Minibinder swaps against a Streptomyces SDR family oxidoreductase

The binder covers an exposed strand edge on a Streptomyces SDR family oxidoreductase, along with the neighbouring helices and loops. The surface offers backbone hydrogen bonding groups, nonpolar side chains and several charges. The 66-residue starting design pairs its second strand with that edge and sets a helix on either side. All structures and binding outcomes here come from prediction, and none is measured experimentally.

Target sequence: MSGRRSGVDQLTLHLAPRRITVSSVLPGATDNGSAAFQMPEVREPMSQLSAFKRLAEPEEVADVVVFLTTDRARWITGASLDATGGSLLG

Starting binder sequence: QLHDAFARPVVERLRREAGADVVVYVDADGRVVVLRSDDPREVLETFDRLPAPGRPPRPLARVRPQ

Folding the sequences together gives this model.
Amino acid sequence: MSGRRSGVDQLTLHLAPRRITVSSVLPGATDNGSAAFQMPEVREPMSQLSAFKRLAEPEEVADVVVFLTTDRARWITGASLDATGGSLLG
Amino acid sequence: QLHDAFARPVVERLRREAGADVVVYVDADGRVVVLRSDDPREVLETFDRLPAPGRPPRPLARVRPQ
């Protein structure tokens, strides 16, 4: 089932009887504070990947991950969330 | 590729806010995978027992309840 089930799908099915949720988040280009992102020739093309034409801040992706660990996300499992700021539209 | 950019903020917030076992890791496709349970022992033990192709190579965070 290569195209049928991802690793997340397989984990979800195996772990649900143990009441463990499994979700995934695809981050986009994120400003990690590295010297590379201080260079315009690196930063500018990476910023253009998102629909917002900027890098995400680390906290913006972290907010999604933390939410998925909370009780408010208890019905979310098997999900693959695109947190790329729209970088994969195309 | 860029998933490491948020590892420290995630770990710090999970330390403050997690009331349950949580494992966060990056899979082969670069996705951040979150495992969460209400049972304090199930996630950590289950993660450690995953078979090799299903076990992630690089966990970002593992949080145990007190």
């Amino acid at each position: 089932m290569s195209g049928r089930r991802s690793g997340v799908d397989q984990l979800t099915l195996h772990l649900a009887p143990r009441r463990i949720t499994v979700s995934s988040v695809l981050p986009g280009a994120t400003d990690n504070g590295s010297a590379a992102f201080q260079m315009p020739e690196v930063r500018e093309p990476m910023s253009q990947l998102s629909a917002f034409k900027r890098l995400a801040e680390p906290e913006e992706v972290a907010d999604v991950v933390v939410f998925l660990t909370t009780d408010r996300a208890r019905w979310i499992t098997g999900a693959s969330l695109d947190a790329t700021g729209g970088s994969l539209l195309g | 590729q860029l998933h490491d950019a948020f590892a420290r903020p995630v770990v710090e917030r999970l330390r403050r806010e997690a009331g349950a076992d949580v494992v966060v890791y990056v899979d082969a496709d670069g996705r951040v995978v979150v495992l969460r349970s209400d049972d304090p022992r199930e996630v950590l033990e289950t993660f450690d027992r995953l078979p090799a192709p299903g076990r992630p190579p690089r966990p970002l965070a593992r949080v145990r309840p007190q």

Each candidate is built on the running best, initially the starting design. Residues belong to the binder unless marked as the target's.

1. Asp4Gly leaves predicted affinity about level with the running best. Neither residue makes a lasting target contact from this loop position, which suggests that the aspartate contributes little. Leu2 loses contact with target Phe37, and the starting design stays.

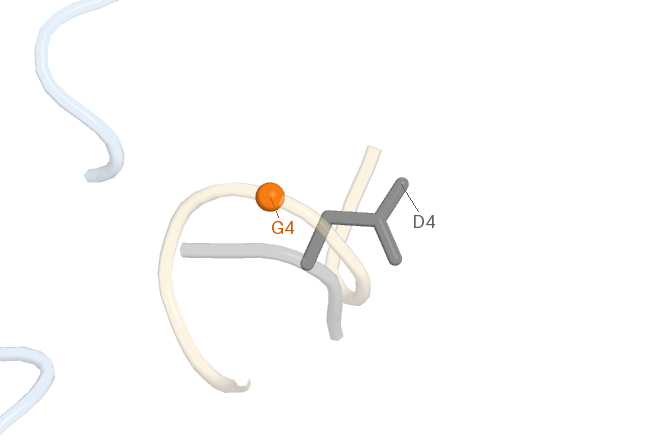
Asp4Gly, with the old binder laid onto the new pose, the old residue gray and the new orange; target residues, otherwise blue, are too distant to appear. Here and below, any dashes link polar atoms that lie close in one sampled model; the text follows the consensus of the predictions, so the two can differ.

2. The predicted effect of Val32Phe on target engagement is roughly neutral. This second-strand position keeps its backbone hydrogen bond to target Val25, and the ring adds packing against target Pro27, Val61 and Val65. There seems to be room for nonpolar bulk, but the added contacts bring no clear benefit and the swap is set aside.

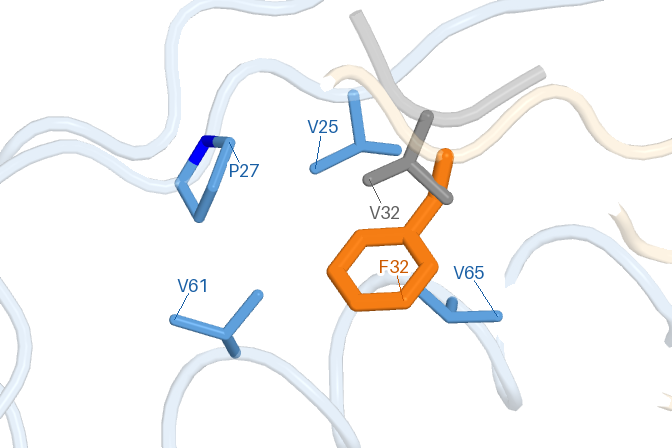
Val32Phe beside target Val25, Pro27, Val61 and Val65.

3. With Asp4Phe/Thr46Ala, the modelled interaction is reinforced, and this candidate becomes the running best. Phe4 finds no stable partner, while Ala46 in the second helix keeps target Leu15 and gives up target Ile20. Elsewhere Ala5, Pro9 and Val32 gain packing against target Pro58, Ala62 and Val65, respectively. The benefit may be indirect, and neither swap can be credited alone.

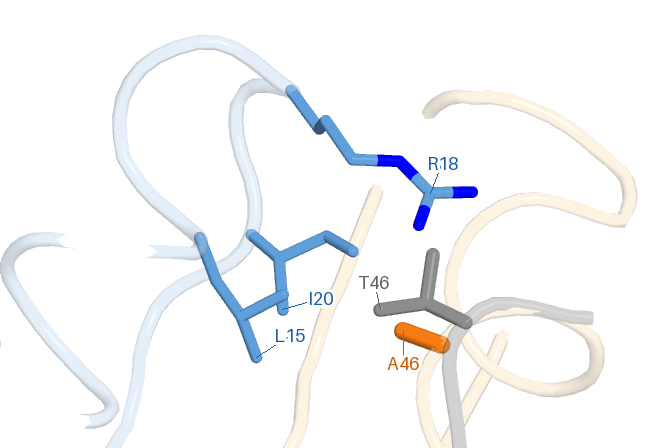
Thr46Ala beside target Leu15, Arg18 and Ile20.

4. Val34His, compared with the running best, produces far looser predicted binding. Val34 in the second strand pairs its backbone with target Ser23 and rests against target Leu68. The candidate has no reliable placement, plausibly because a larger, polar ring fits poorly at this nonpolar spot.

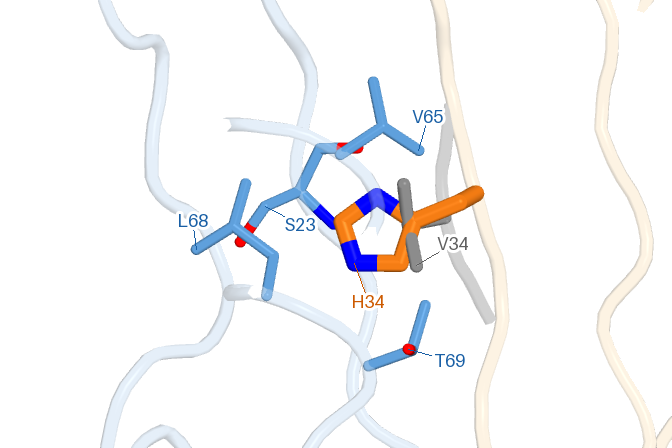
Val34His with target Ser23, Val65, Leu68 and Thr69.

5. With Ala5Asp/Val10Ala introduced, computed affinity falls. Asp5 in the loop hydrogen bonds to target Asn32 but loses the alanine's packing against target Thr30 and Pro58. In the first helix, Ala10 still meets target Ala62 but no longer reaches target Val65. The new bond apparently fails to repay the lost packing.

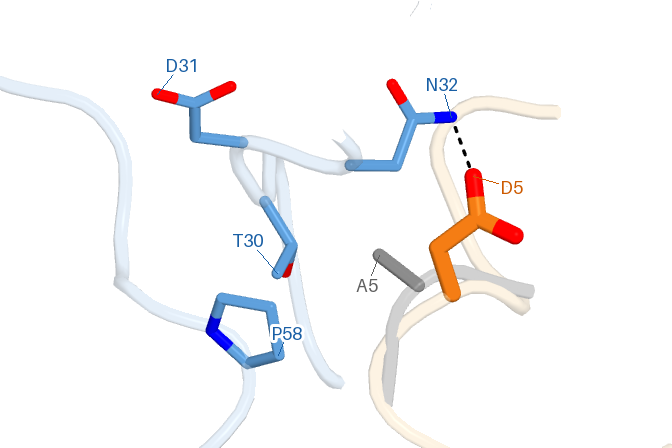
Ala5Asp near target Thr30, Asp31, Asn32 and Pro58.

6. Candidate Glu17Ile/Leu50Phe has lower predicted affinity than the running best. Position 17 in the first helix only grazes target Val66 before and after, and loop position 50 stays against target Leu11. Pro9 loses target Ala62, and Glu42 loses its backbone hydrogen bond to target Arg18. Contacts at the swapped positions do not explain the decline.

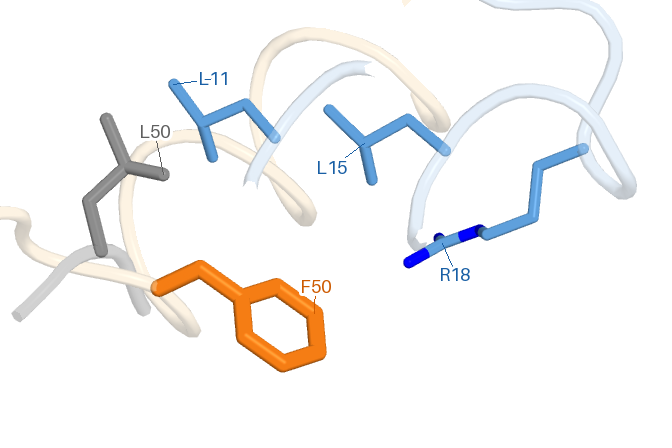
Leu50Phe near target Leu11, Leu15 and Arg18.

7. The effect of Arg36Glu/Glu45Thr on modelled engagement is a large reduction, leaving no dependable pose. Arg36 in the second strand pairs with target Thr21, hydrogen bonds to the backbone of target Thr69 and Thr70, and forms a salt bridge with target Asp71. Glu45 in the second helix bridges to target Arg18. Both complementary charges disappear, and Glu36 probably repels target Asp71.

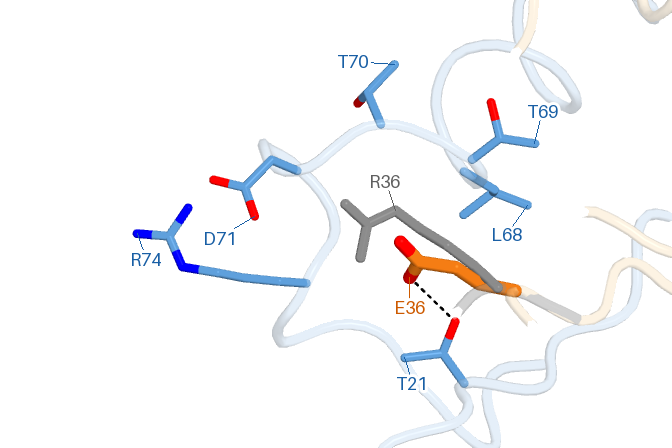
Arg36Glu among target Thr21, Thr69, Thr70, Asp71 and Arg74.

8. Through Ala5Ser/Val22Leu, the predicted interaction is undermined. Ser5 retains target Asn32 but loses target Thr30 and Pro58, while Leu22 in the first strand touches target Thr69 as valine does. Both polar replacements for Ala5 shed the same packing, hinting that alanine suits this site, although neither is tested alone.

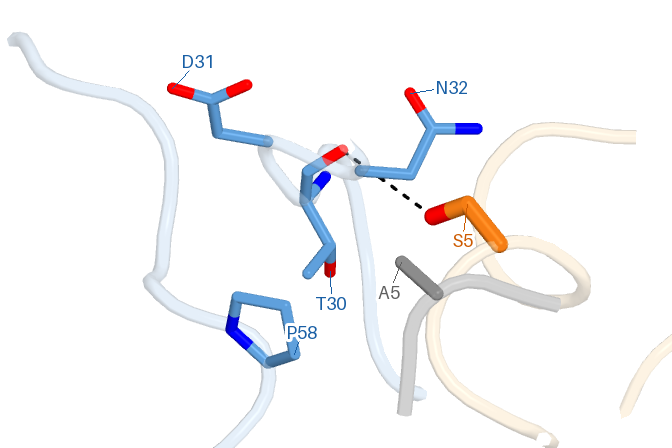
Ala5Ser near target Thr30, Asp31, Asn32 and Pro58.

9. Leu35Ile/Leu50Asp gives looser computed binding than the running best. Ile35 preserves the second strand's contact with target Val22. Asp50 merely brushes target Leu11 and His14, and a carboxylate is probably a poor substitute for leucine against a nonpolar side chain. Arg36 and Glu42 also each lose a hydrogen bond, so the cause may be spread out.

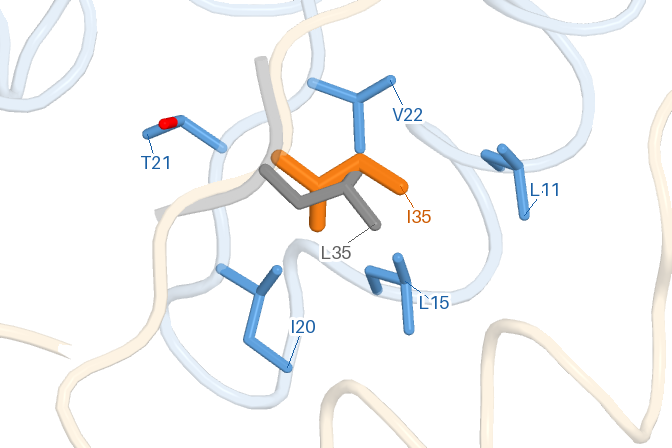
Leu35Ile with target Leu11, Leu15, Ile20, Thr21 and Val22.

10. With Arg36Tyr in place, expected affinity drops. Tyrosine keeps the strand pairing with target Thr21 and packing against target Thr69, but loses the salt bridge to target Asp71 and the bonds to the backbone of target Thr69 and Thr70. This single swap points to the value of arginine's charged, hydrogen-donating tip, even though Asp38 gains a bridge to target Arg19.

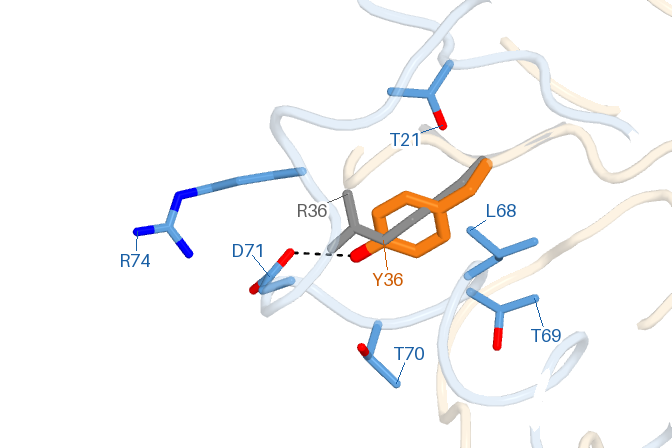
Arg36Tyr among target Thr21, Thr69, Thr70, Asp71 and Arg74.

11. Candidate Arg31Tyr/Val43Ile shows decreased predicted affinity. Tyr31 in the second strand lies against target Ser24 and Leu26, as arginine does, and Ile43 in the second helix meets target Ile20 more fully. However, Ala5, Pro9 and Val24 lose target Pro58, Ala62 and Val65, respectively. Added bulk may shift the binder away from that target helix.

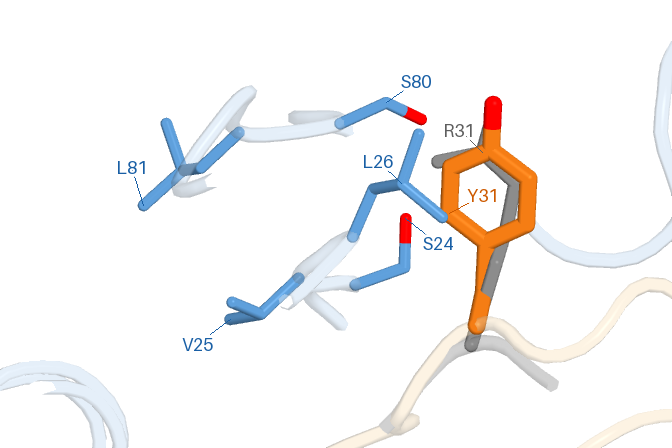
Arg31Tyr beside target Ser24, Val25, Leu26, Ser80 and Leu81.

12. The effect of Val32Gln is reduced target engagement in the model. The backbone bond to target Val25 survives, but packing against target Val65 goes. Since phenylalanine is tolerated here in the starting design, polarity is a likelier cause than size.

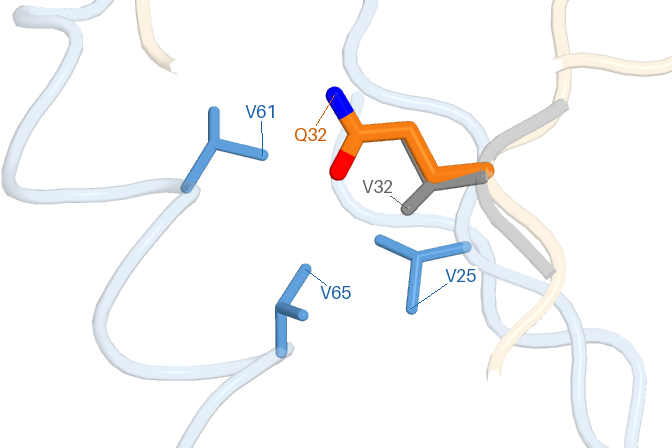
Val32Gln beside target Val25, Val61 and Val65.

13. Owing to Glu42His, the computed interaction weakens. From the second helix, Glu42 makes a salt bridge and a backbone hydrogen bond with target Arg18 and leans against target Ile20. Histidine only skims both residues and, being mostly neutral, probably cannot replace the charge pairing.

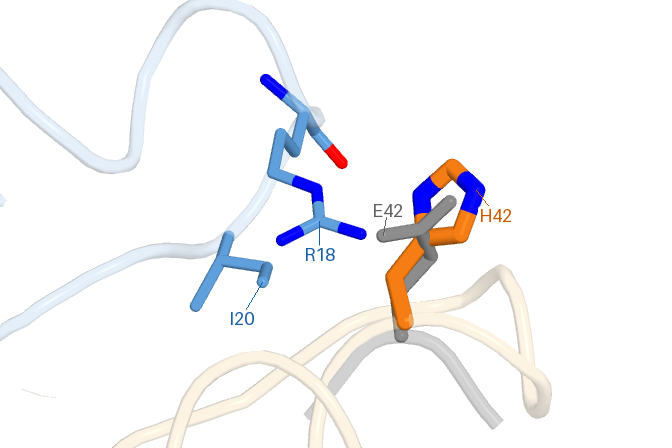
Glu42His with target Arg18 and Ile20.

14. Val22Asn/Glu42Asp, set against the running best, yields looser predicted binding. Asn22 still meets target Thr69, but Asp42 hardly reaches target Arg18 or Ile20. Phe4 gains packing while Ala5 and Phe6 lose some. Aspartate preserves the charge, so glutamate's length may matter too, though the accompanying swap leaves this uncertain.

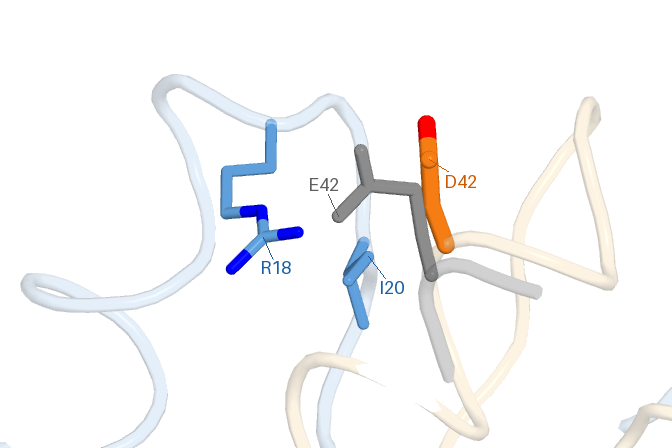
Glu42Asp with target Arg18 and Ile20.

15. With Val22Arg/Arg36Glu introduced, modelled affinity falls sharply, and no trustworthy pose emerges. In the running best, both positions touch target Thr69. Arginine may crowd that spot, and Glu36 again brings a negative charge toward target Asp71. Both candidates carrying this reversal fare very poorly, although neither isolates it.

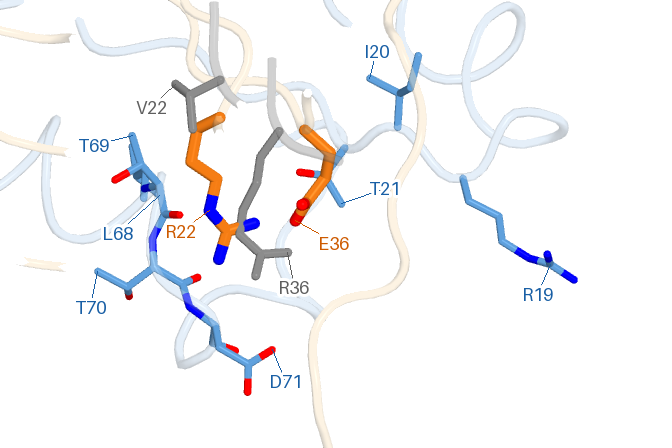
Val22Arg/Arg36Glu laid onto the earlier design's pose, near target Thr21, Thr69, Thr70 and Asp71.

16. Candidate Asp39Glu has increased predicted affinity and becomes the running best. Asp39 has no persistent partner, whereas Glu39 reaches from its loop to pack against target Arg19 and form a salt bridge with it. The extra methylene plausibly puts the same charge within easier reach. Arg36 also trades its bond to the backbone of target Thr70 for another to target Thr21.

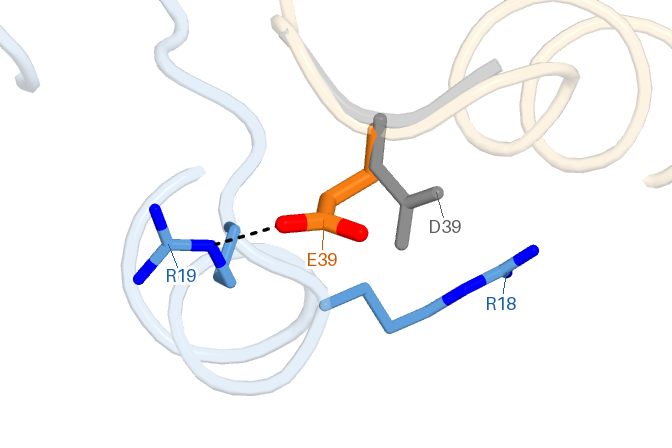
Asp39Glu near target Arg18 and Arg19.

17. The predicted effect of Pro9Val on engagement is a reduction from the running best. In the first helix, valine keeps target Ala62 but exchanges target Pro58 for target Glu59. Phe6 loses target Pro27 and Arg36 loses target Thr70, despite gains elsewhere. Proline's rigid ring may seat this helix more favorably.

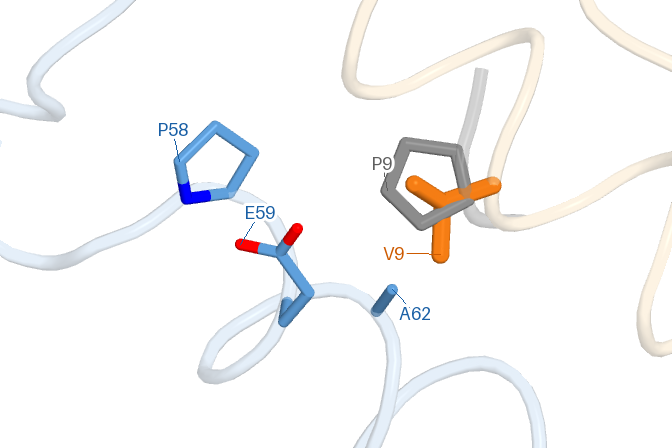
Pro9Val beside target Pro58, Glu59 and Ala62.

The overall best is candidate 16, which carries Asp4Phe/Asp39Glu/Thr46Ala. Its interface is confidently modelled, and it is predicted to bind far better than the starting design.

Final binder sequence: QLHFAFARPVVERLRREAGADVVVYVDADGRVVVLRSDEPREVLEAFDRLPAPGRPPRPLARVRPQ

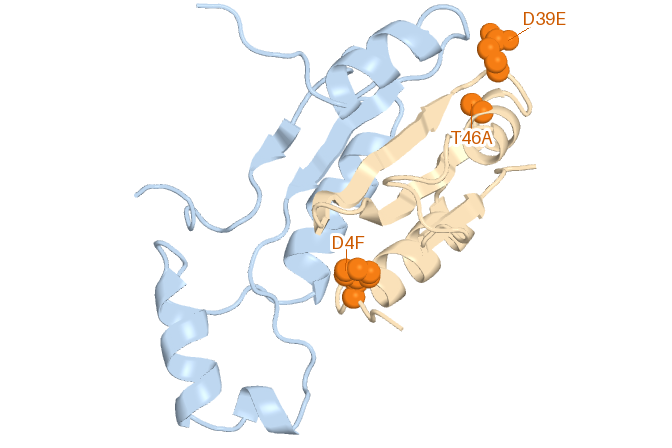
The final complex, with the target pale blue, the binder pale orange and the side chains that differ from the start as orange spheres.

The predictions favor a binder that pairs its backbone at positions 32, 34 and 36 with target Val25, Ser23 and Thr21. Position 32 suits a nonpolar side chain, either valine or phenylalanine, and position 34 suits valine. Position 36 favors arginine, which reaches target Asp71 and the nearby backbone. Alongside this strand, Ala5, Phe6, Pro9, Val10 and Leu14 supply nonpolar packing along the target helix from Pro58 to Thr69, while Arg13 bridges to target Asp63.

Across the strand, the predictions favor acidic side chains with enough reach: Glu39 for target Arg19, and Glu42, supported by Glu45, for target Arg18. Phe4 and Ala46 have support only as a pair, and neither holds a steady contact in the final model.

The predictions disfavor glutamine at 32, histidine at 34 or 42, valine at 9, and replacing Arg36, apparently most of all with an acid. Paired swaps also caution against polar residues at 5 and against changing Val22 or Leu50. Extra contacts alone do not ensure tighter predicted binding.